# A helical minibinder against anaphase-promoting complex subunit 10

The binder covered a surface of anaphase-promoting complex subunit 10 made of β-strands and their neighbouring loops, where a few hydrophobic side chains lay among polar groups. The 73-residue binder faced it with two helices. Every structure and outcome described here was computed, and none was measured.

Target sequence: MQQDEDEGERREIGKLAVWSVSSAKPGNGVDLLRDASLETYWQSDGAQPHLVNIQFQKKVRLQLLAIYVDFKLDESYTPNKISVRTGNSFYDLREIKMVELAEPVGWVKVSLCPTDSKEYLRAFLVQLAVLSNHQNGRDTHIRQIKIYGPRQNAVIGHPFCFNTIDFSMRSSVR

Starting binder: QDEDEERFIEFLINAVVQQMRRIKEQNPGLSSEEIFEAAYQNHGSSFKQLAEEFGLSPEEFDEIAERIKERFQ

A model of the two together, with the target as the first chain:
Amino acid sequence: MQQDEDEGERREIGKLAVWSVSSAKPGNGVDLLRDASLETYWQSDGAQPHLVNIQFQKKVRLQLLAIYVDFKLDESYTPNKISVRTGNSFYDLREIKMVELAEPVGWVKVSLCPTDSKEYLRAFLVQLAVLSNHQNGRDTHIRQIKIYGPRQNAVIGHPFCFNTIDFSMRSSVR
Amino acid sequence: QDEDEERFIEFLINAVVQQMRRIKEQNPGLSSEEIFEAAYQNHGSSFKQLAEEFGLSPEEFDEIAERIKERFQ
């Protein structure tokens, strides 16, 4: 039951990026965020906030960030508050979303569409910051991350970024 | 073309060097080699895999690692 990299009107764009993290336990590194396995996880081993950086060579249009977490397995390693930031560099990052998670199990989907505009947000850099974990845990686990932009195919014909996205993206109507 | 590949390599080098500078600021007692190893682990093997996906050999990746270390100095 693997994640679909492309889902209708959007395209998974993580393969266009260089991925890095603020810290990682040896053996539980940044590659495990992208290995298509829900059994493995990146684990931090440094100070909070724990960061995942997604850097693109060219500005990309952003639509959705999806992270897989599992409170039933990871307990105090499970994020409970995250901040999503975007910018052109590490020096001009701006928070675009703050999300609180209550004992999540599965894909958490964060819309990157602006609330006051139908235009896509464009950026060179997306940063996911884990600000805190459940049960006051220090280090964090995330098992997969996917990042989506709109399809560039002329046949698709959706020029605008919609704020409401169905939480079950793999088999849901958009 | 070869120019697009070199631009991507420069992008990777700058991203890693930027990480190394932050590591040094946070850990001023680490040697340059320790700083490089930490940055490499935080980019993981995906840095190397990305280079291979663009057609770089392991030997070319080692040359990129040397360029990173030189630029960091």

Each round altered the current lead, initially the starting binder, and was compared with it. All substitutions were in the binder, and target residues are labelled as such.

## Round 1: Phe11→Leu

Phe11, in the first helix, lay against target Val18, Gln55, Phe56 and Gln57. In the Phe11→Leu variant, the predicted interaction with the target was weakened. The binder could no longer be placed reliably. Leucine is hydrophobic too, but probably could not cover this patch as a broad, flat ring did.

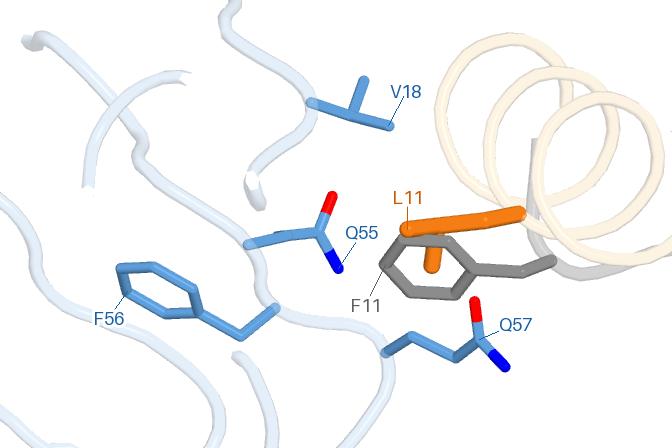
Phe11→Leu beside target Val18, Gln55, Phe56 and Gln57, with the old side chain gray, the new one orange and target residues blue. Here and below, any dashes link polar atoms that lie close in one sampled model; the text follows the consensus of the predictions, so the two can differ.

## Round 2: Phe8→Arg + Phe11→Met + Asn42→His

Phe8 rested on target Val18, next to the Phe11 patch. Asn42, in the second helix, touched target Val21 and shared a backbone hydrogen bond with it. Given these substitutions, the model expected diminished binding. No dependable pose emerged. Removing two aromatic rings from around target Val18 was a plausible cause, although His42 may have contributed.

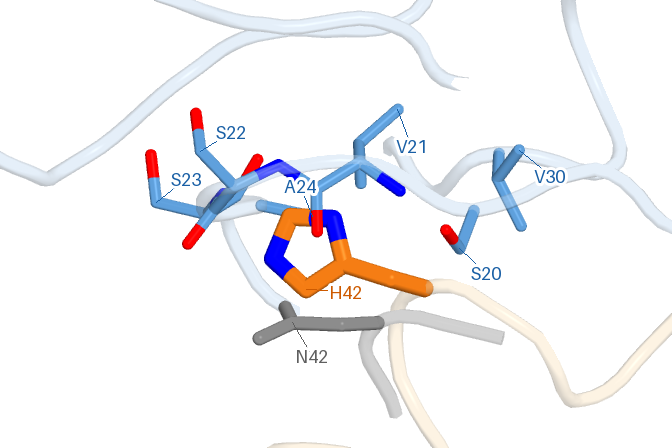
Asn42→His, overlaid on the earlier pose, near target Ser20, Val21, Ser22 and Val30.

## Round 3: Arg22→Gly + Asn42→Asp + Leu50→Phe

Arg22, in the first helix, leaned on target Phe90. Asn42 met target Val21, and Leu50, in the second helix, had no lasting contact. With these substitutions in place, the target was predicted to be engaged worse than by the current lead. The binder's position became uncertain. Glycine offers target Phe90 no side chain and tends to loosen helices, but its effect was not isolated.

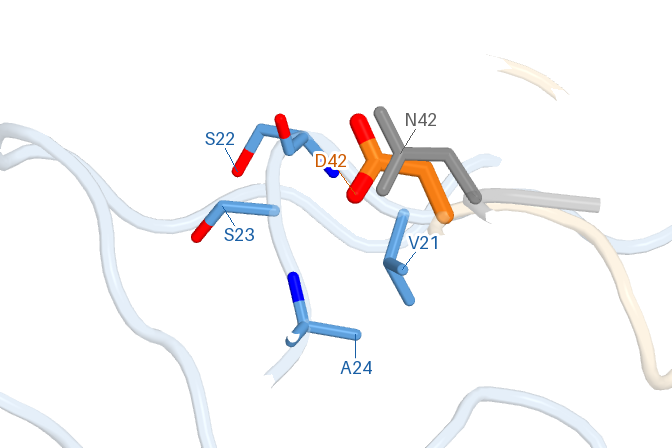
Asn42→Asp, overlaid on the earlier pose, near target Val21, Ser22, Ser23 and Ala24.

## Round 4: Arg22→Ile + Asn27→Thr + Asn42→Asp

Arg22 and Asn42 contacted target Phe90 and Val21, respectively, while Asn27 sat in a loop with no regular partner. In this variant, the predicted interaction was greatly strengthened, and it became the current lead.

The binder shifted. Ile22 lay against target Phe90, Thr27 stayed free, and Asp42 only grazed target Val30. Gln19 gained packing and a hydrogen bond with target Ser20. His43 left that serine for a backbone hydrogen bond with target Val30, and Leu12 left target Val18. A compact hydrophobic side chain may suit target Phe90 better than a flexible, charged one. Asp42 had also appeared in round 3, so it did not ensure a gain, and credit belonged to the combination.

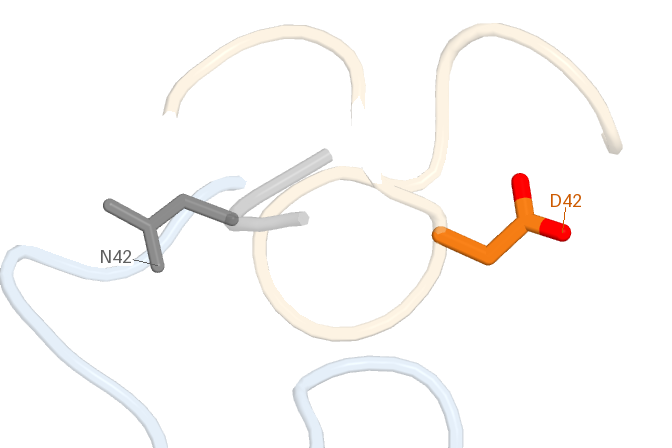
Asn42→Asp, with the old binder overlaid on the new pose and no target residue close enough to draw.

## Round 5: Phe11→Tyr + Ala15→Leu + Gln26→Arg

Phe11 occupied its usual patch, and Ala15, one turn along, touched target Val18. Gln26 brushed target Ser22 and Leu51. Given these substitutions, the model expected sharply diminished binding. It found no reliable placement. All three side chains grew, so crowding was a possibility, particularly where the small Ala15 already reached the target.

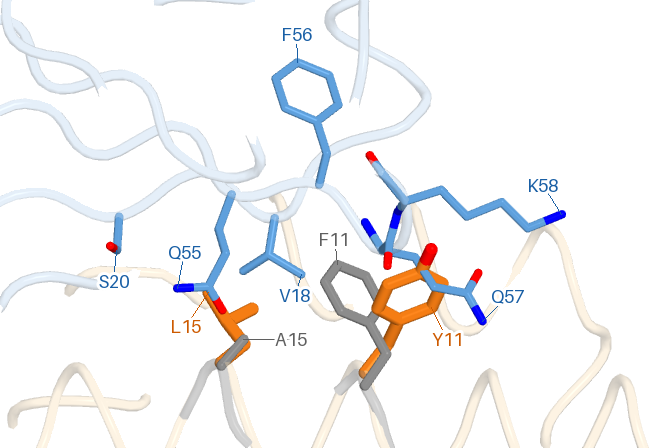
Phe11→Tyr + Ala15→Leu, overlaid on the earlier pose, near target Val18, Ser20, Gln55, Phe56 and Gln57.

## Round 6: Phe11→Leu + Gln19→Lys + Leu50→Phe

Phe11 and, in this lead, Leu50 both contacted target Val18. Gln19 hydrogen-bonded to target Ser20 and the backbone of target Val21. With these substitutions in place, modelled engagement was far worse than for the current lead. The pose was unresolved. Leu11 had already been unfavorable alone, and lysine, which cannot accept hydrogen bonds through its side chain, may have been a poor replacement for the glutamine amide.

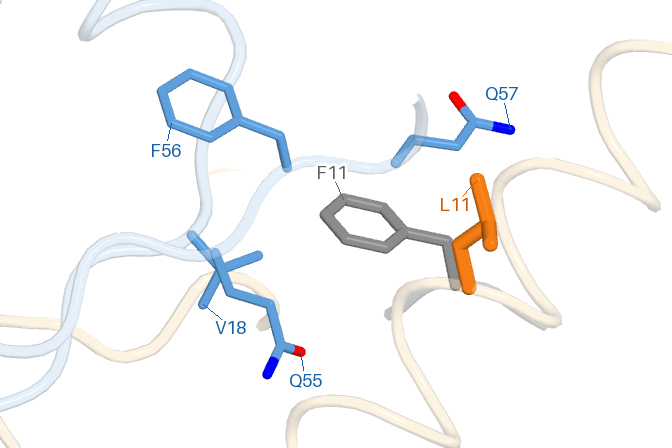
Phe11→Leu, overlaid on the earlier pose, near target Val18, Gln55, Phe56 and Gln57.

## Round 7: Ser46→Gln + Phe47→Lys

In the second helix, Ser46 sat against target Trp19 and hydrogen-bonded to its backbone, while Phe47 lightly touched target Val18. In the Ser46→Gln + Phe47→Lys variant, the predicted interaction was severely weakened. No trustworthy complex was obtained. Glutamine may have been too long for so close an approach to the strand, or lysine may have disturbed the binder's hydrophobic packing.

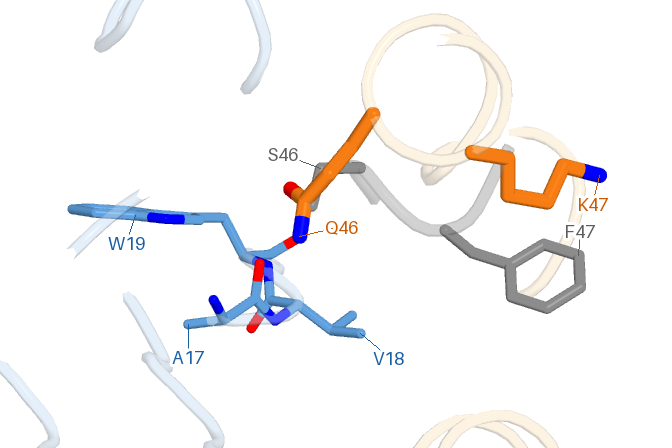
Ser46→Gln + Phe47→Lys, overlaid on the earlier pose, near target Ala17, Val18 and Trp19.

## Round 8: Arg7→Glu

Arg7, early in the first helix, made only glancing contact with target Gln57. Given Arg7→Glu, the model expected improved binding, and the variant became the current lead. Glu7 touched target Gln57 just as lightly, so the contacts did not explain the gain. Negative charge near a helix's amino end is generally stabilizing, which might have helped.

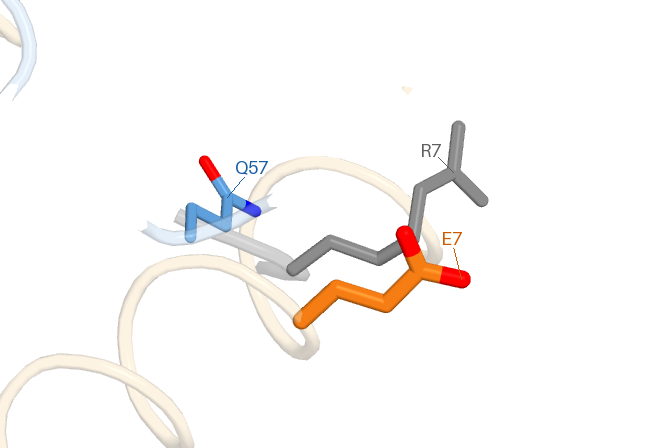
Arg7→Glu beside target Gln57.

## Round 9: Gln18→Met + Ile22→Leu + Gly44→Lys

Gln18 and Ile22 both rested on target Phe90, with Ile22 also reaching target Ser22. Gly44, in the second helix, shared a backbone hydrogen bond with target Val21. With these substitutions in place, the target was predicted to be engaged far worse than by the current lead. The binder had no well-defined position. Reshaping both partners of target Phe90 may have spoiled the fit, but no single cause could be assigned.

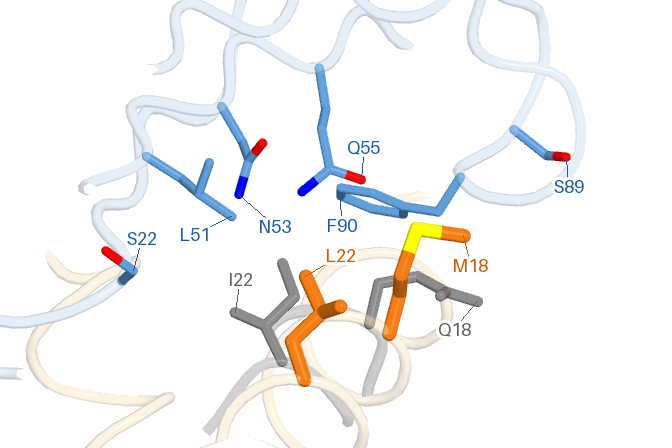
Gln18→Met + Ile22→Leu, overlaid on the earlier pose, near target Ser22, Leu51, Asn53, Gln55 and Phe90.

## Round 10: Phe11→His

Phe11 still spanned target Val18, Gln55, Phe56 and Gln57. In the Phe11→His variant, the modelled interaction was greatly weakened. Placement was again unreliable. Histidine is flat and aromatic, but smaller and more polar. Together with round 1, this suggested that the patch needed both the size and the nonpolar face of a phenyl ring.

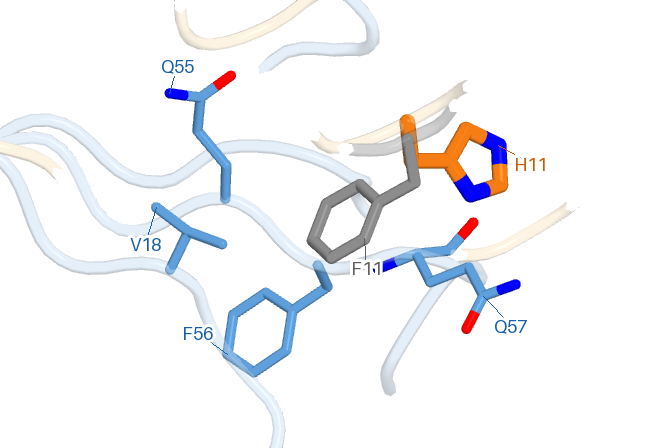
Phe11→His, overlaid on the earlier pose, near target Val18, Gln55, Phe56 and Gln57.

## Round 11: Ile22→Ser

Ile22 bridged target Ser22 and Phe90. Given Ile22→Ser, the model expected much diminished binding. Ser22 of the binder held no lasting contact, and the pose moved: Gln18 gained a hydrogen bond to target Gln55, while Phe47 came away from target Val18. This lone substitution suggested that position 22 needed hydrophobic bulk, whose loss the new hydrogen bond did not offset.

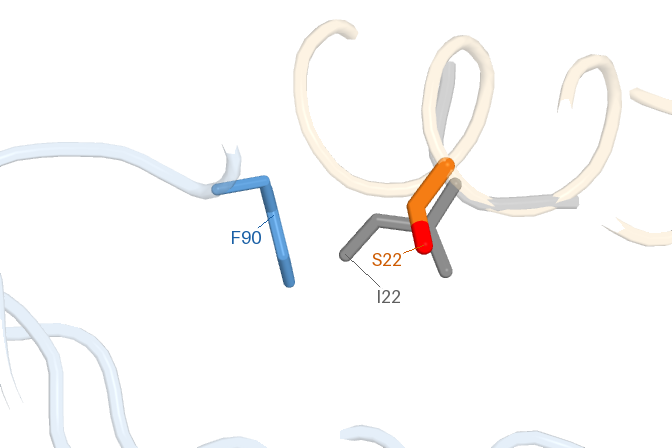
Ile22→Ser, with the old binder overlaid on the new pose, near target Phe90.

## Round 12: Phe8→Trp + Phe11→Ala + Ala15→Arg

Along the first helix, Phe8 skimmed target Gln57, Phe11 covered its patch, and Ala15 touched target Val18. With these substitutions in place, predicted engagement was far worse than for the current lead. No credible pose remained. Losing the Phe11 ring was probably enough, and arginine also brought bulk and charge to a site beside a hydrophobic valine.

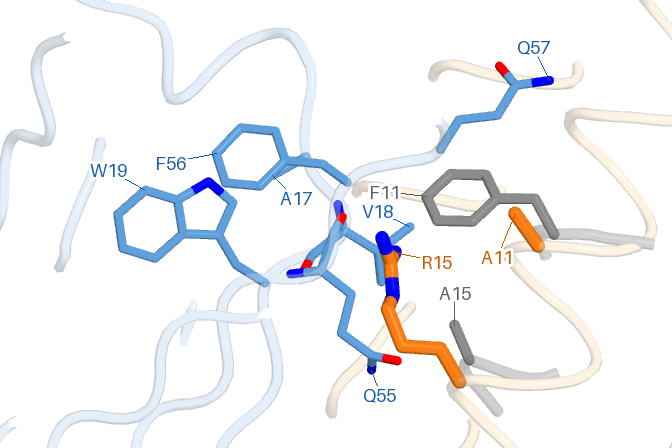
Phe11→Ala + Ala15→Arg, overlaid on the earlier pose, near target Val18, Trp19, Gln55, Phe56 and Gln57.

## Round 13: Gln18→Asp + Gln26→His

Gln18 lay against target Phe90, and Gln26 just reached target Ser22, Ala47 and Pro49. In the Gln18→Asp + Gln26→His variant, the predicted interaction was strengthened, making it the current lead.

Asp18 kept the contact with target Phe90 and added a hydrogen bond to target Gln55. His26 settled against target Ser22 and hydrogen-bonded to the backbone of target Ala47. A carboxylate pairs well with a glutamine amide, and imidazole can both pack and hydrogen-bond, so either substitution could have helped.

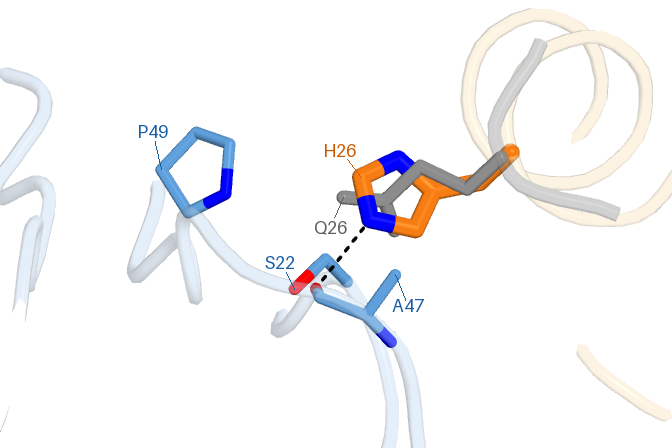
Gln26→His beside target Ser22, Ala47 and Pro49.

## Round 14: Asp18→Tyr + Asp42→Val + Glu53→Asn

Asp18 contacted target Gln55 and Phe90. In the second helix, Asp42 grazed target Val30 and Glu53 grazed target Lys15. Given these substitutions, the model expected greatly diminished binding. The binder was not placed with any certainty. Tyrosine may have crowded target Phe90, though the removal of three negative charges, one near a target lysine, could also have mattered.

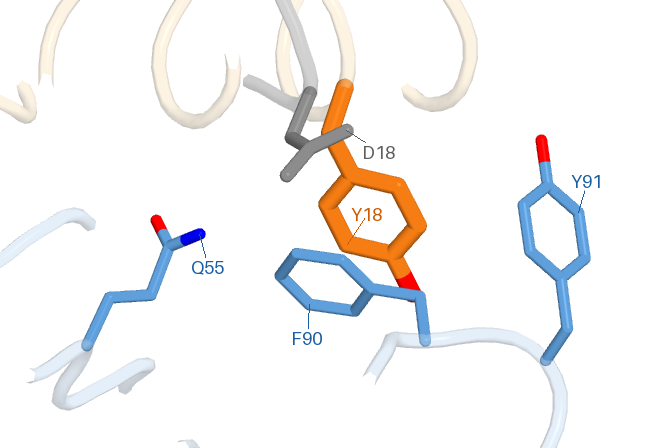
Asp18→Tyr, overlaid on the earlier pose, near target Gln55, Phe90 and Tyr91.

## Round 15: His43→Phe + Gly44→Lys + Glu52→Lys

His43 touched target Pro26 and shared a backbone hydrogen bond with target Val30. Gly44 had a similar bond with target Val21, and Glu52 had no regular partner. With these substitutions in place, the target was predicted to be engaged worse than by the current lead.

The pose shifted, putting Phe43 against target Val18 and Ser20 and leaving both lysines without lasting contacts. Asp42 gained contacts with target Ser20 and Val30 and a hydrogen bond to the backbone of target Val21. Ala15 left target Val18, and Asp18 and His26 lost their hydrogen bonds to target Gln55 and Ala47. The second helix's gains may not have covered the first helix's losses.

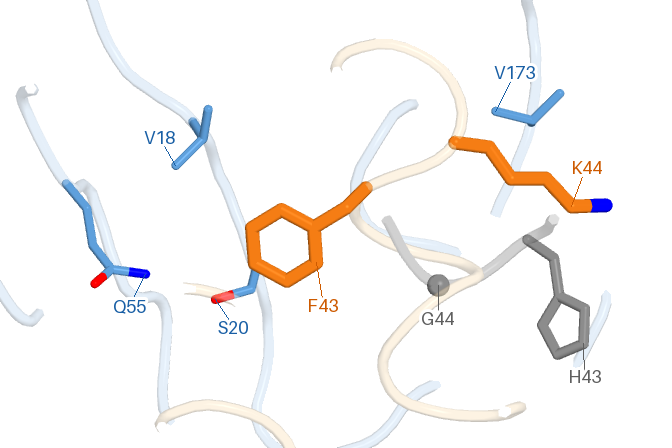
His43→Phe + Gly44→Lys, with the old binder overlaid on the new pose, near target Val18, Ser20 and Gln55.

## Round 16: Asp4→Glu + Val16→Ala + Gly44→Lys

Asp4 and Val16, both in the first helix, had no persistent target contacts, while Gly44 held its backbone hydrogen bond with target Val21. In this variant, the predicted interaction was strengthened, and it became the current lead.

None of the new residues kept a target contact, but the binder moved. As in round 15, Ala15 left target Val18 and Asp18 lost its bond to target Gln55, so those losses were tolerable. Here His26 traded its earlier bond with target Ala47 for a backbone-to-backbone one, hydrogen-bonded to the backbone of target Pro49 and reached target Leu51. All three substitutions favor helix formation, which might have helped indirectly. Lys44 had appeared in two poorer variants and could not be credited alone.

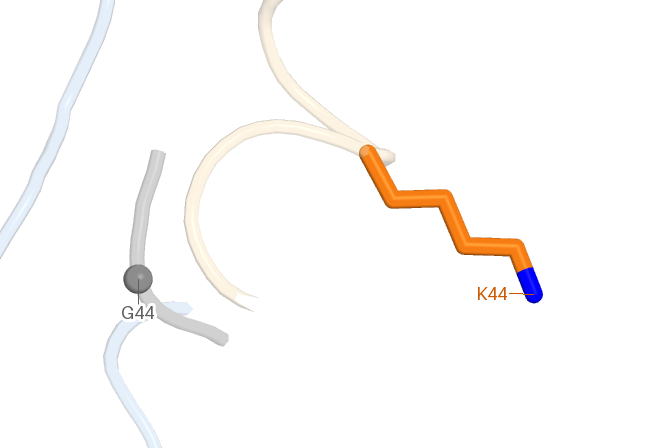
Gly44→Lys, with the old binder overlaid on the new pose and no target residue close enough to draw.

## The resulting design

The round 16 variant was the best overall, with a confidently modelled interface and far better predicted binding than the start. It carried Asp4→Glu + Arg7→Glu + Val16→Ala + Gln18→Asp + Arg22→Ile + Gln26→His + Asn27→Thr + Asn42→Asp + Gly44→Lys.

Final binder: QDEEEEEFIEFLINAAVDQMRIIKEHTPGLSSEEIFEAAYQDHKSSFKQLAEEFGLSPEEFDEIAERIKERFQ

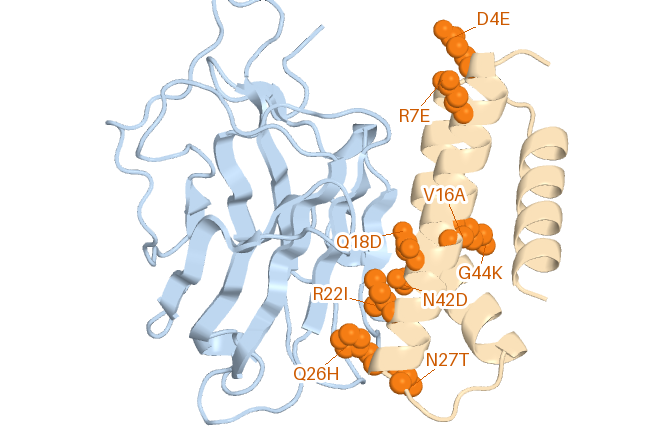
The final complex, with the target pale blue, the binder pale orange and side chains that differ from the start as orange spheres.

## What the target wants from a binder

The predictions favored two hydrophobic anchors on the first helix: phenylalanine at position 11, across target Val18, Gln55, Phe56 and Gln57, and isoleucine at 22, against target Ser22 and Phe90. These had the clearest support, since Leu11, His11 and Ser22 each lowered predicted binding when introduced alone.

Around them, the favored design used polar residues. Asp18 adjoined target Phe90, Gln19 hydrogen-bonded to target Ser20 and Val21, and His26 fitted among target Ser22, Ala47, Pro49 and Leu51. At peripheral position 7, glutamate was preferred to arginine.

On the second helix, His43, Ser46, Phe47 and Leu50 gathered around target Val18, with Leu50 also reaching target Leu16. Short polar residues supplied hydrogen bonds: Asp42 to the backbone of target Val21, Ser45 to target Asp31, and Ser46 to the backbone of target Trp19.

The predictions argued most firmly against replacing Phe11 or shrinking Ile22. More tentatively, because these changes were tested only in combination, they disfavored bulky residues at 15, 18 and 46, lysine at 19 or 47, and phenylalanine at 50.